The starting design is a 69-residue minibinder with two helices and a short strand, and it finds no well-defined position on its target, a cupin from Bacillaceae. Every structure and outcome described here is a computed prediction, and nothing has been measured.

Target sequence: MEILLPTKGYPKRSIEEMESNWIVRQKQLTSQNGQPVRSFTLIGDTTGQFPGAEGFITDPHDFQLSKYCLAANAKTDFQKHDYVTALFSISGKWRVYWGNEFNEIDGELELDQWDLISIPEGVWYGYENIDCKEGWMFKIKENHEIEPK

Starting binder: DDRSRRLVERIFPVAERAARRATGNPDERFRLIHLRGRVPPSSSPASDVDEEELERLLLADLAREPAAR

Predicted complex (target, then binder):
């Protein structure tokens, strides 16, 4: 006999359920320089601030959480957003670079495992997996439509 | 009213705790890098419900055996 104990007011999601959603909801993408990228949104914004970001957990949060896997040497487009972004390195070695609207690089640094970098809104930036193997990171994005309590 | 600081102050302690639990290594080294400034002192609480869910999801994902994917 199996006894299920519900968690009151808490999403009823298990590791097994999350793994199934990872496989089904994983997106296959291509980086700016043609390398494979995979992404999976764990907490997604369904309100339209992040179009196409259908997530495993769609209840409103004041942030979005996604997991990214970039192939060796994959490089993102230079990008700027009207929201704060945090990158949390799980594995791999990352070159993060930032600059201005004229594609002029003001600075760069390397991220190692467990490094977290915060990127303010309005900053042009990009990042690259400079390791010889695929790297993993979490990306956390501020959600403007839901203010922190 | 620095929204970047508020987001970072909420998530960095959660990420650090999740990583320490997943690896079982209390000596893991973490760096917080705040673009355009020095890291302010961490100060504290965001909503308990959102933080617990974030920590749980990070821990569950970090604890998974990568070869089982």
């Amino acid at each position: 006999m199996e006894i299920l104990l519900p968690t009151k007011g808490y999403p009823k999601r298990s590791i097994e359920e999350m793994e199934s959603n990872w496989i089904v909801r994983q997106k296959q993408l291509t980086s700016q320089n043609g390398q494979p990228v995979r992404s999976f949104t764990l907490i997604g914004d369904t309100t339209g601030q992040f179009p196409g970001a259908e997530g495993f957990i769609t209840d409103p949060h004041d942030f979005q959480l996604s997991k990214y896997c970039l192939a060796a040497n994959a490089k993102t487009d230079f990008q700027k957003h009207d929201y704060v972004t945090a990158l949390f390195s799980i594995s791999g070695k990352w070159r993060v670079y930032w600059g201005n609207e004229f594609n002029e690089i003001d600075g760069e640094l390397e991220l190692d495992q467990w490094d977290l970098i915060s990127i303010p809104e309005g900053v042009w930036y990009g990042y690259e997996n400079i390791d010889c193997k695929e790297g993993w990171m979490f990306k956390i994005k501020e959600n403007h439509e839901i203010e922190p309590k | 009213d620095d929204r970047s600081r508020r987001l970072v102050e909420r998530i960095f302690p959660v990420a650090e705790r999740a990583a320490r639990r997943a690896t079982g290594n209390p000596d893991e080294r973490f760096r917080l890098i705040h673009l355009r400034g020095r890291v302010p002192p961490s100060s504290s609480p965001a909503s308990d419900v959102d933080e617990e869910e974030l920590e749980r999801l990070l821990l569950a994902d970090l604890a998974r055996e990568p070869a089982a994917r």

Step 1 makes I33→Y in the binder's strand, and the calculation shows no real preference. Neither side chain gives a reliable placement, so there are no contacts to compare. The starting design remains the incumbent, the best design so far, on which the next edit is made.

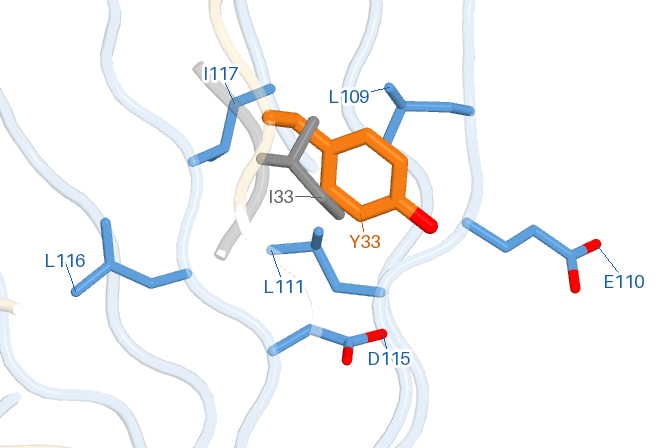
I33→Y is shown with target L109, D115, L116 and I117, with the old side chain gray, the new one orange and the target's residues blue. These views use one predicted model apiece and draw its polar contacts as dashes; the text goes by what most predictions agree on, which may be fewer bonds.

Step 2, A60→L in the second helix, is predicted to stabilize the complex greatly. The binder now takes a defined position, with L60 against target L5. The larger side chain plausibly supplies a hydrophobic foothold beyond alanine's reach. This design becomes the incumbent.

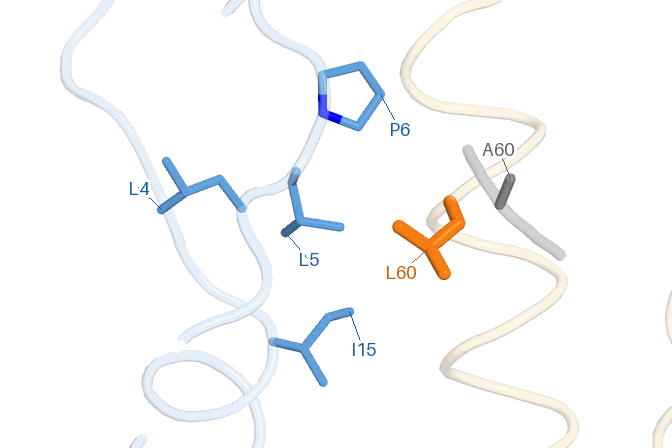
A60→L is shown near target L4, L5, P6 and I15, with the old binder laid onto the new pose.

Step 3 tries D48→Y + L57→V, which is predicted to bind far worse. Neither original residue has a consistent target contact. In a shifted pose, Y48 in the binder's long loop grazes target P60 and D62, and V57 in the second helix meets target L42 and I57. Binder L7 also leaves target I140. This step alone cannot apportion the loss between the edits.

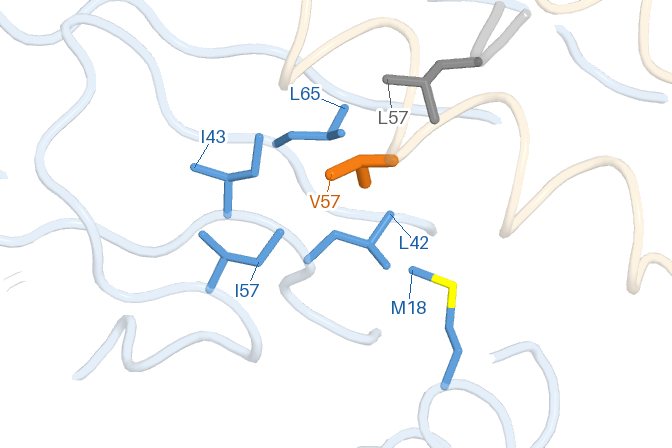
L57→V is shown among target L42, I43, I57 and L65, with the old binder laid onto the new pose.

Step 4 takes D48→Y alone, and the calculation strongly disfavors it. The binder loses its defined placement, although D48 has no lasting contact whose removal would explain this. The tyrosine could therefore account for the previous result, leaving the effect of L57→V unknown.

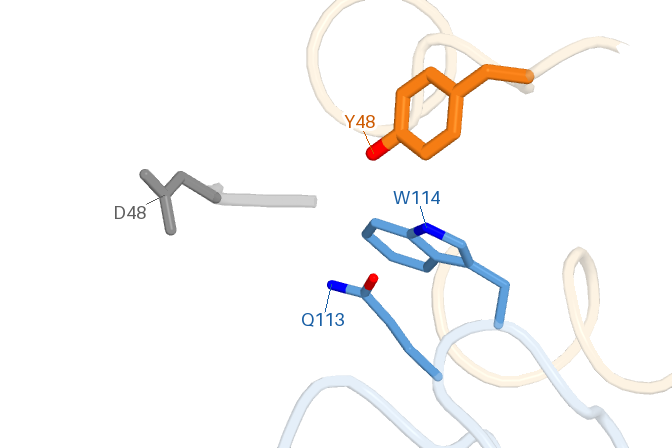
D48→Y is shown near target Q113 and W114, with the variant laid onto the earlier design's pose.

Step 5 brings L7→Y + E9→G into the first helix and is predicted to improve binding. Binder L7 rests on target V84 and I140, whereas Y7 rests on V84 and E142, a mixed surface that may suit a ring with a polar tip. Position 9 makes no regular contact either way. The binder shifts, bringing its S4 and V39 onto target P120 but giving up a backbone hydrogen bond between its L35 and target S118. Both edits carry forward, and neither can be credited separately.

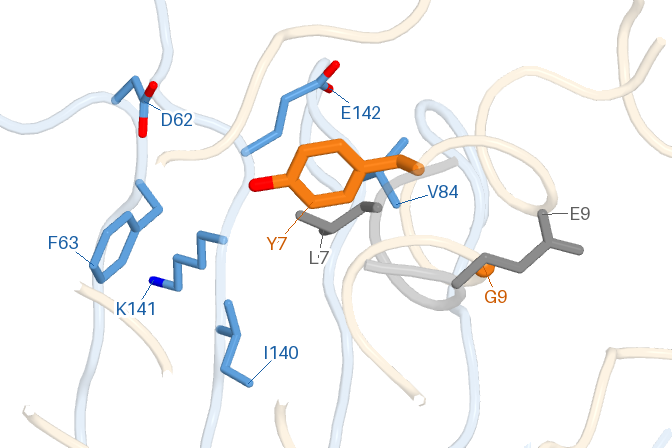
L7→Y + E9→G is shown with target V84, I140 and E142.

With A19→V + A68→D, step 6 is predicted to bind better. In the first helix, V19 keeps alanine's contact with target W114 and also reaches F88. Near the binder's C terminus, D68 still lies against target W136 and adds a salt bridge to target K67 and a backbone hydrogen bond to target S91. The bond from binder L35 to target S118 returns. Fuller packing and charge pairing may both help, and the pair joins the incumbent.

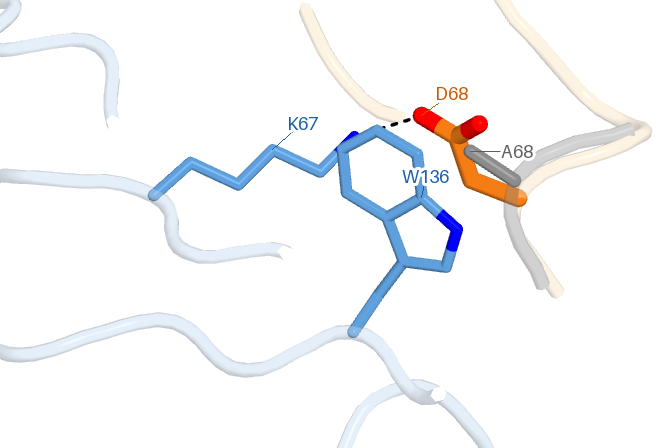
A68→D is shown beside target K67 and W136.

Step 7, S4→E in the first helix, is predicted to impair binding. Glutamate keeps serine's contacts with target V84 and P120 and adds a hydrogen bond to target S118. One turn along, however, binder V8 comes away from target A86 and L116. The longer side chain seems to gain its polar contact at the expense of hydrophobic packing.

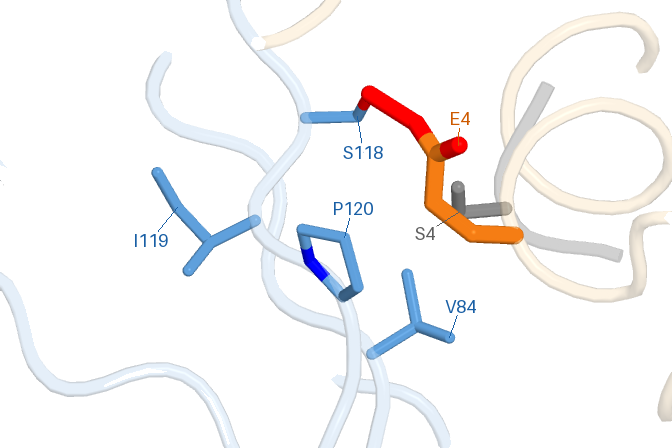
S4→E is shown with target V84, S118, I119 and P120.

In step 8, R56→A in the second helix is predicted to destabilize the complex. Alanine removes a positive charge from beside target R13 and touches target P6, so the local contacts do not explain the result. The cost may lie elsewhere, since binder R3 loses its salt bridge to target E121 and binder E53 leaves target F63.

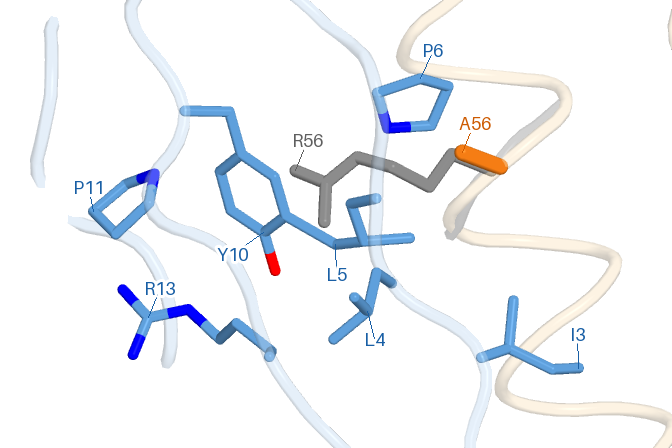
R56→A is shown near target P6, Y10, P11 and R13.

Step 9 introduces A15→Q in the first helix and is strongly disfavored by the calculation. A15 sits directly against target F88, and with glutamine the binder has no settled position. There is probably too little room at this aromatic surface for a long polar side chain.

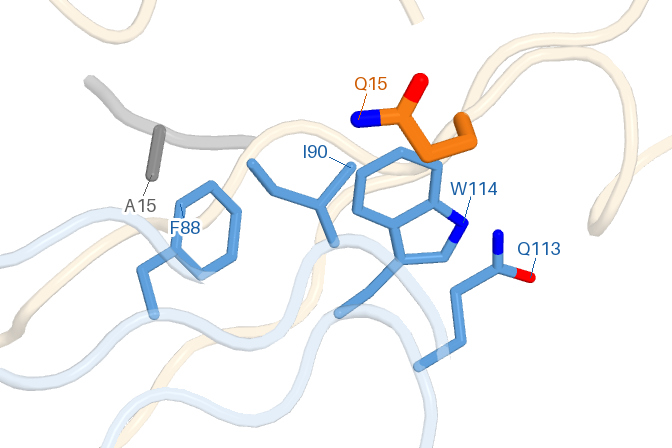
A15→Q is shown near target F88, I90 and W114, with the variant laid onto the earlier design's pose.

Step 10, the reversion V19→A, is predicted to bind worse. Alanine keeps target W114 but no longer reaches F88, and new contacts elsewhere do not compensate. Because binder D68 is retained, this isolates a contribution from valine, most likely its ability to touch both rings.

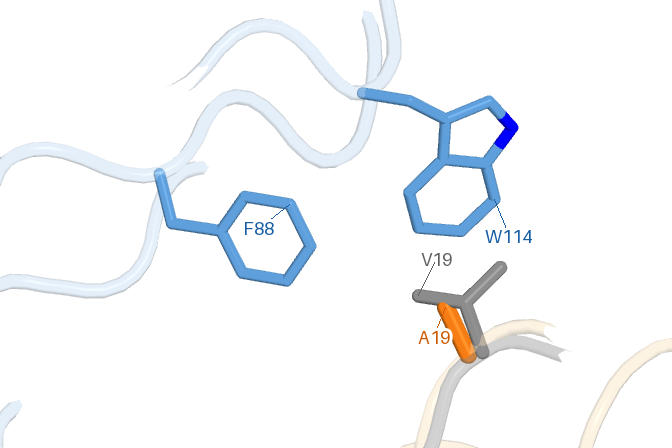
V19→A is shown beside target F88 and W114.

Step 11 combines S4→E + R56→A and is predicted to impair binding severely. E4 again hydrogen-bonds to target S118, but now leaves P120, while A56 touches target P6. Binder Y7 loses target V84, and binder V8 loses target A86 and L116. The two penalties appear to accumulate as the first helix loosens.

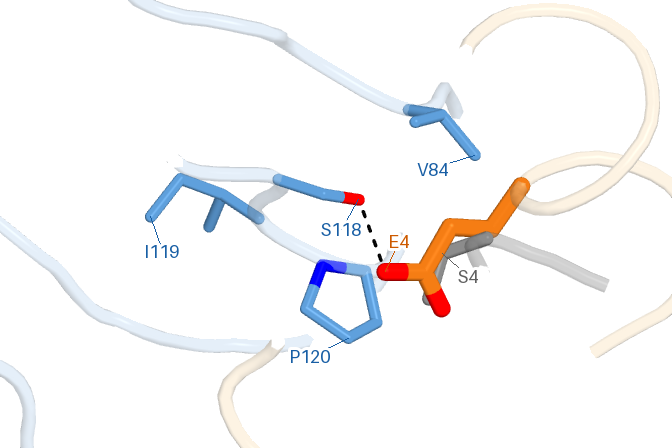
S4→E is shown against target V84, S118 and P120.

For step 12, S4→E + D48→Y, the prediction is a much less stable complex. In the incumbent, binder D48 lies near the like charge of target D62, and tyrosine replaces that pairing with a packing contact. Yet E4's bond to target S118 again comes with the loss of binder V8's packing, and binder R38 loses its salt bridge to target D106.

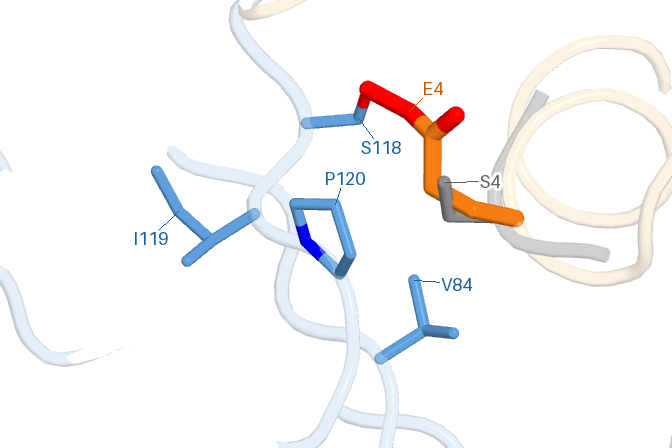
S4→E is drawn with target V84 and the stretch from S118 to P120.

Step 13 makes L59→F in the second helix and leaves predicted binding essentially unchanged. Leucine lies against target I3, while phenylalanine only brushes target E2, suggesting that this contact near the target's N terminus matters little. The incumbent keeps leucine.

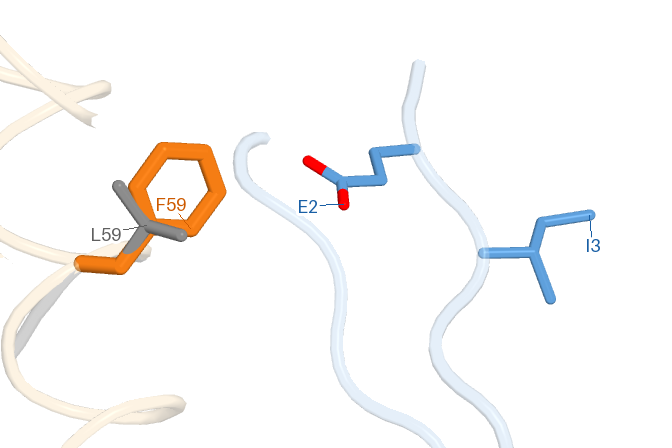
L59→F is shown beside target E2 and I3.

Step 14, H34→F + D48→Y, is predicted to bind far worse. H34 in the binder's strand hydrogen-bonds to target S118, which a phenylalanine side chain cannot do. F34 merely skims target L109 and S118, and Y48 scarcely reaches target D62. Binder L60 also leaves target R13 and S14. The lost hydrogen bond may matter, but D48→Y has already been costly alone.

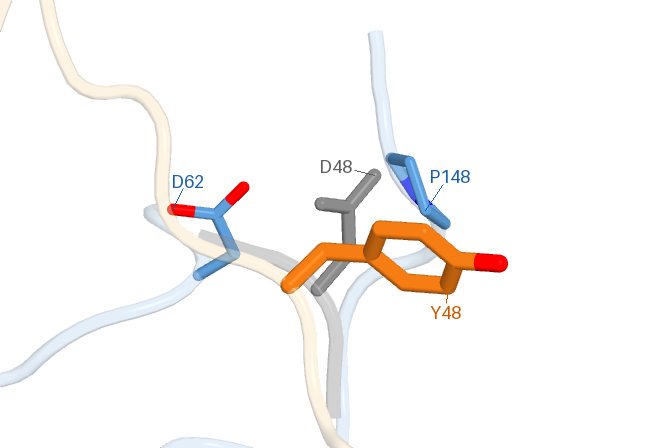
D48→Y is shown near target D62 and P148.

In step 15, I33→N is predicted to destabilize the complex sharply. Binder I33 lies against target D115 and I117, while its backbone pairs with target L116 and S118 as in a β-sheet. With asparagine, no dependable pose remains. A β-branched hydrophobic residue probably both favors the strand shape and covers target I117, and asparagine is poorly suited to either job.

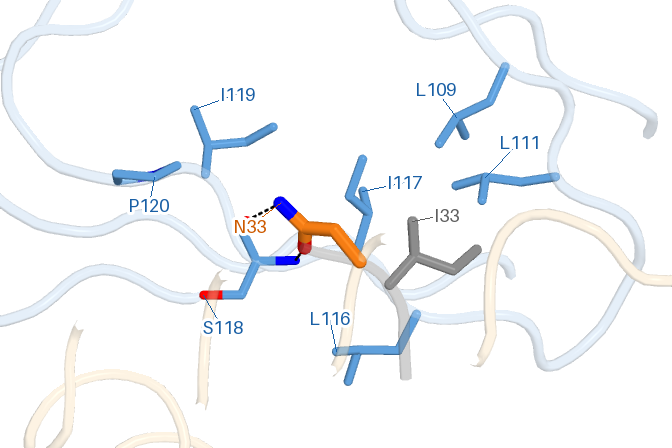
I33→N is shown near target L116, I117 and S118, with the variant laid onto the earlier design's pose.

Step 16 pairs D50→L + L62→A, and the calculation disfavors it by a wide margin. In the incumbent, loop residue D50 makes a backbone hydrogen bond to target D62, and L62 in the second helix contacts target W114 and F138. The variant has no clear placement. Lost cover for those rings or an altered loop could be responsible, but the edits are not separated.

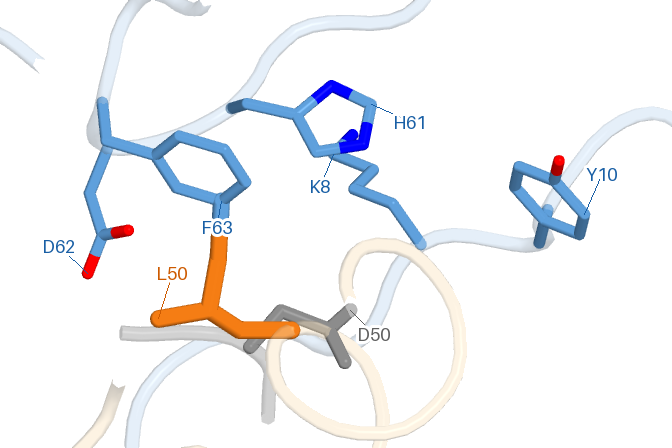
D50→L is shown near target Y10, H61, D62 and F63.

Step 17, S4→E + R64→E, is predicted to impair binding greatly. Binder R64 lies along target I15, M18, E19 and W22 and forms a salt bridge with E19, despite the nearby positive charge of target K67. E64 touches only E19, now as a like charge. This plausibly adds to the cost of E4, which again coincides with binder V8 leaving target A86 and L116.

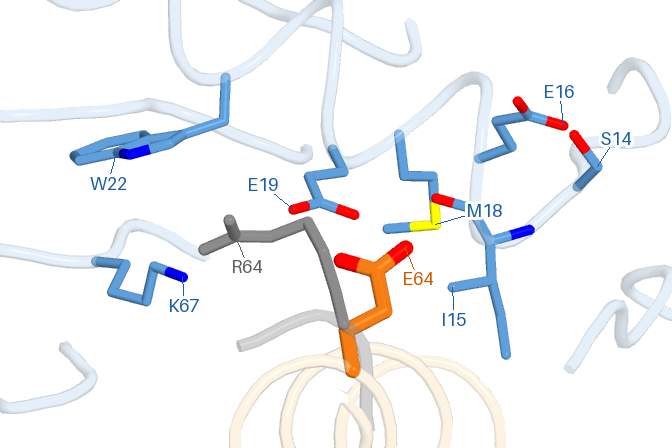
R64→E is shown with target I15, M18, E19, W22 and K67.

The best design overall is the incumbent from step 6, carrying L7→Y + E9→G + A19→V + A60→L + A68→D. It is predicted to bind far better than the start, with a confidently modelled interface.

Final binder: DDRSRRYVGRIFPVAERAVRRATGNPDERFRLIHLRGRVPPSSSPASDVDEEELERLLLLDLAREPADR

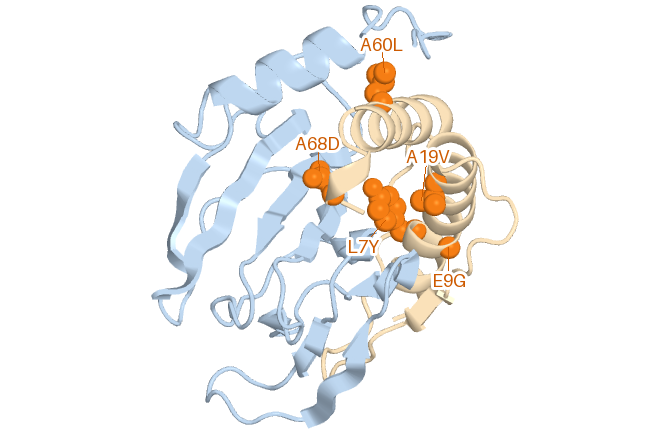
The whole final complex is shown with the target pale blue, the binder pale orange and the side chains that differ from the start as orange spheres.

The predictions favor a binder that pairs a strand with target L116 to S118 and supports it with hydrophobic packing from both helices. In the strand, they prefer isoleucine to asparagine at binder position 33. In the first helix, they favor close fit: small residues at 4 and 15, V8 seated on target A86 and L116, and valine at 19 spanning target F88 and W114.

In the second helix, leucine at 60 gives the clearest single gain, and it ends up against target R13, S14 and M18. Binder L54, L57, L58 and L62 cover a surface that includes target F63, L65 and F138, while binder R64 and D68 complement the charges of target E19 and K67, though none of these six is assessed alone.

The calculation disfavors long polar side chains at binder positions 4 and 15, tyrosine at 48 and alanine at 56. An added hydrogen bond or a relieved like-charge pair is not enough to improve predicted binding here when established contacts are lost along with it.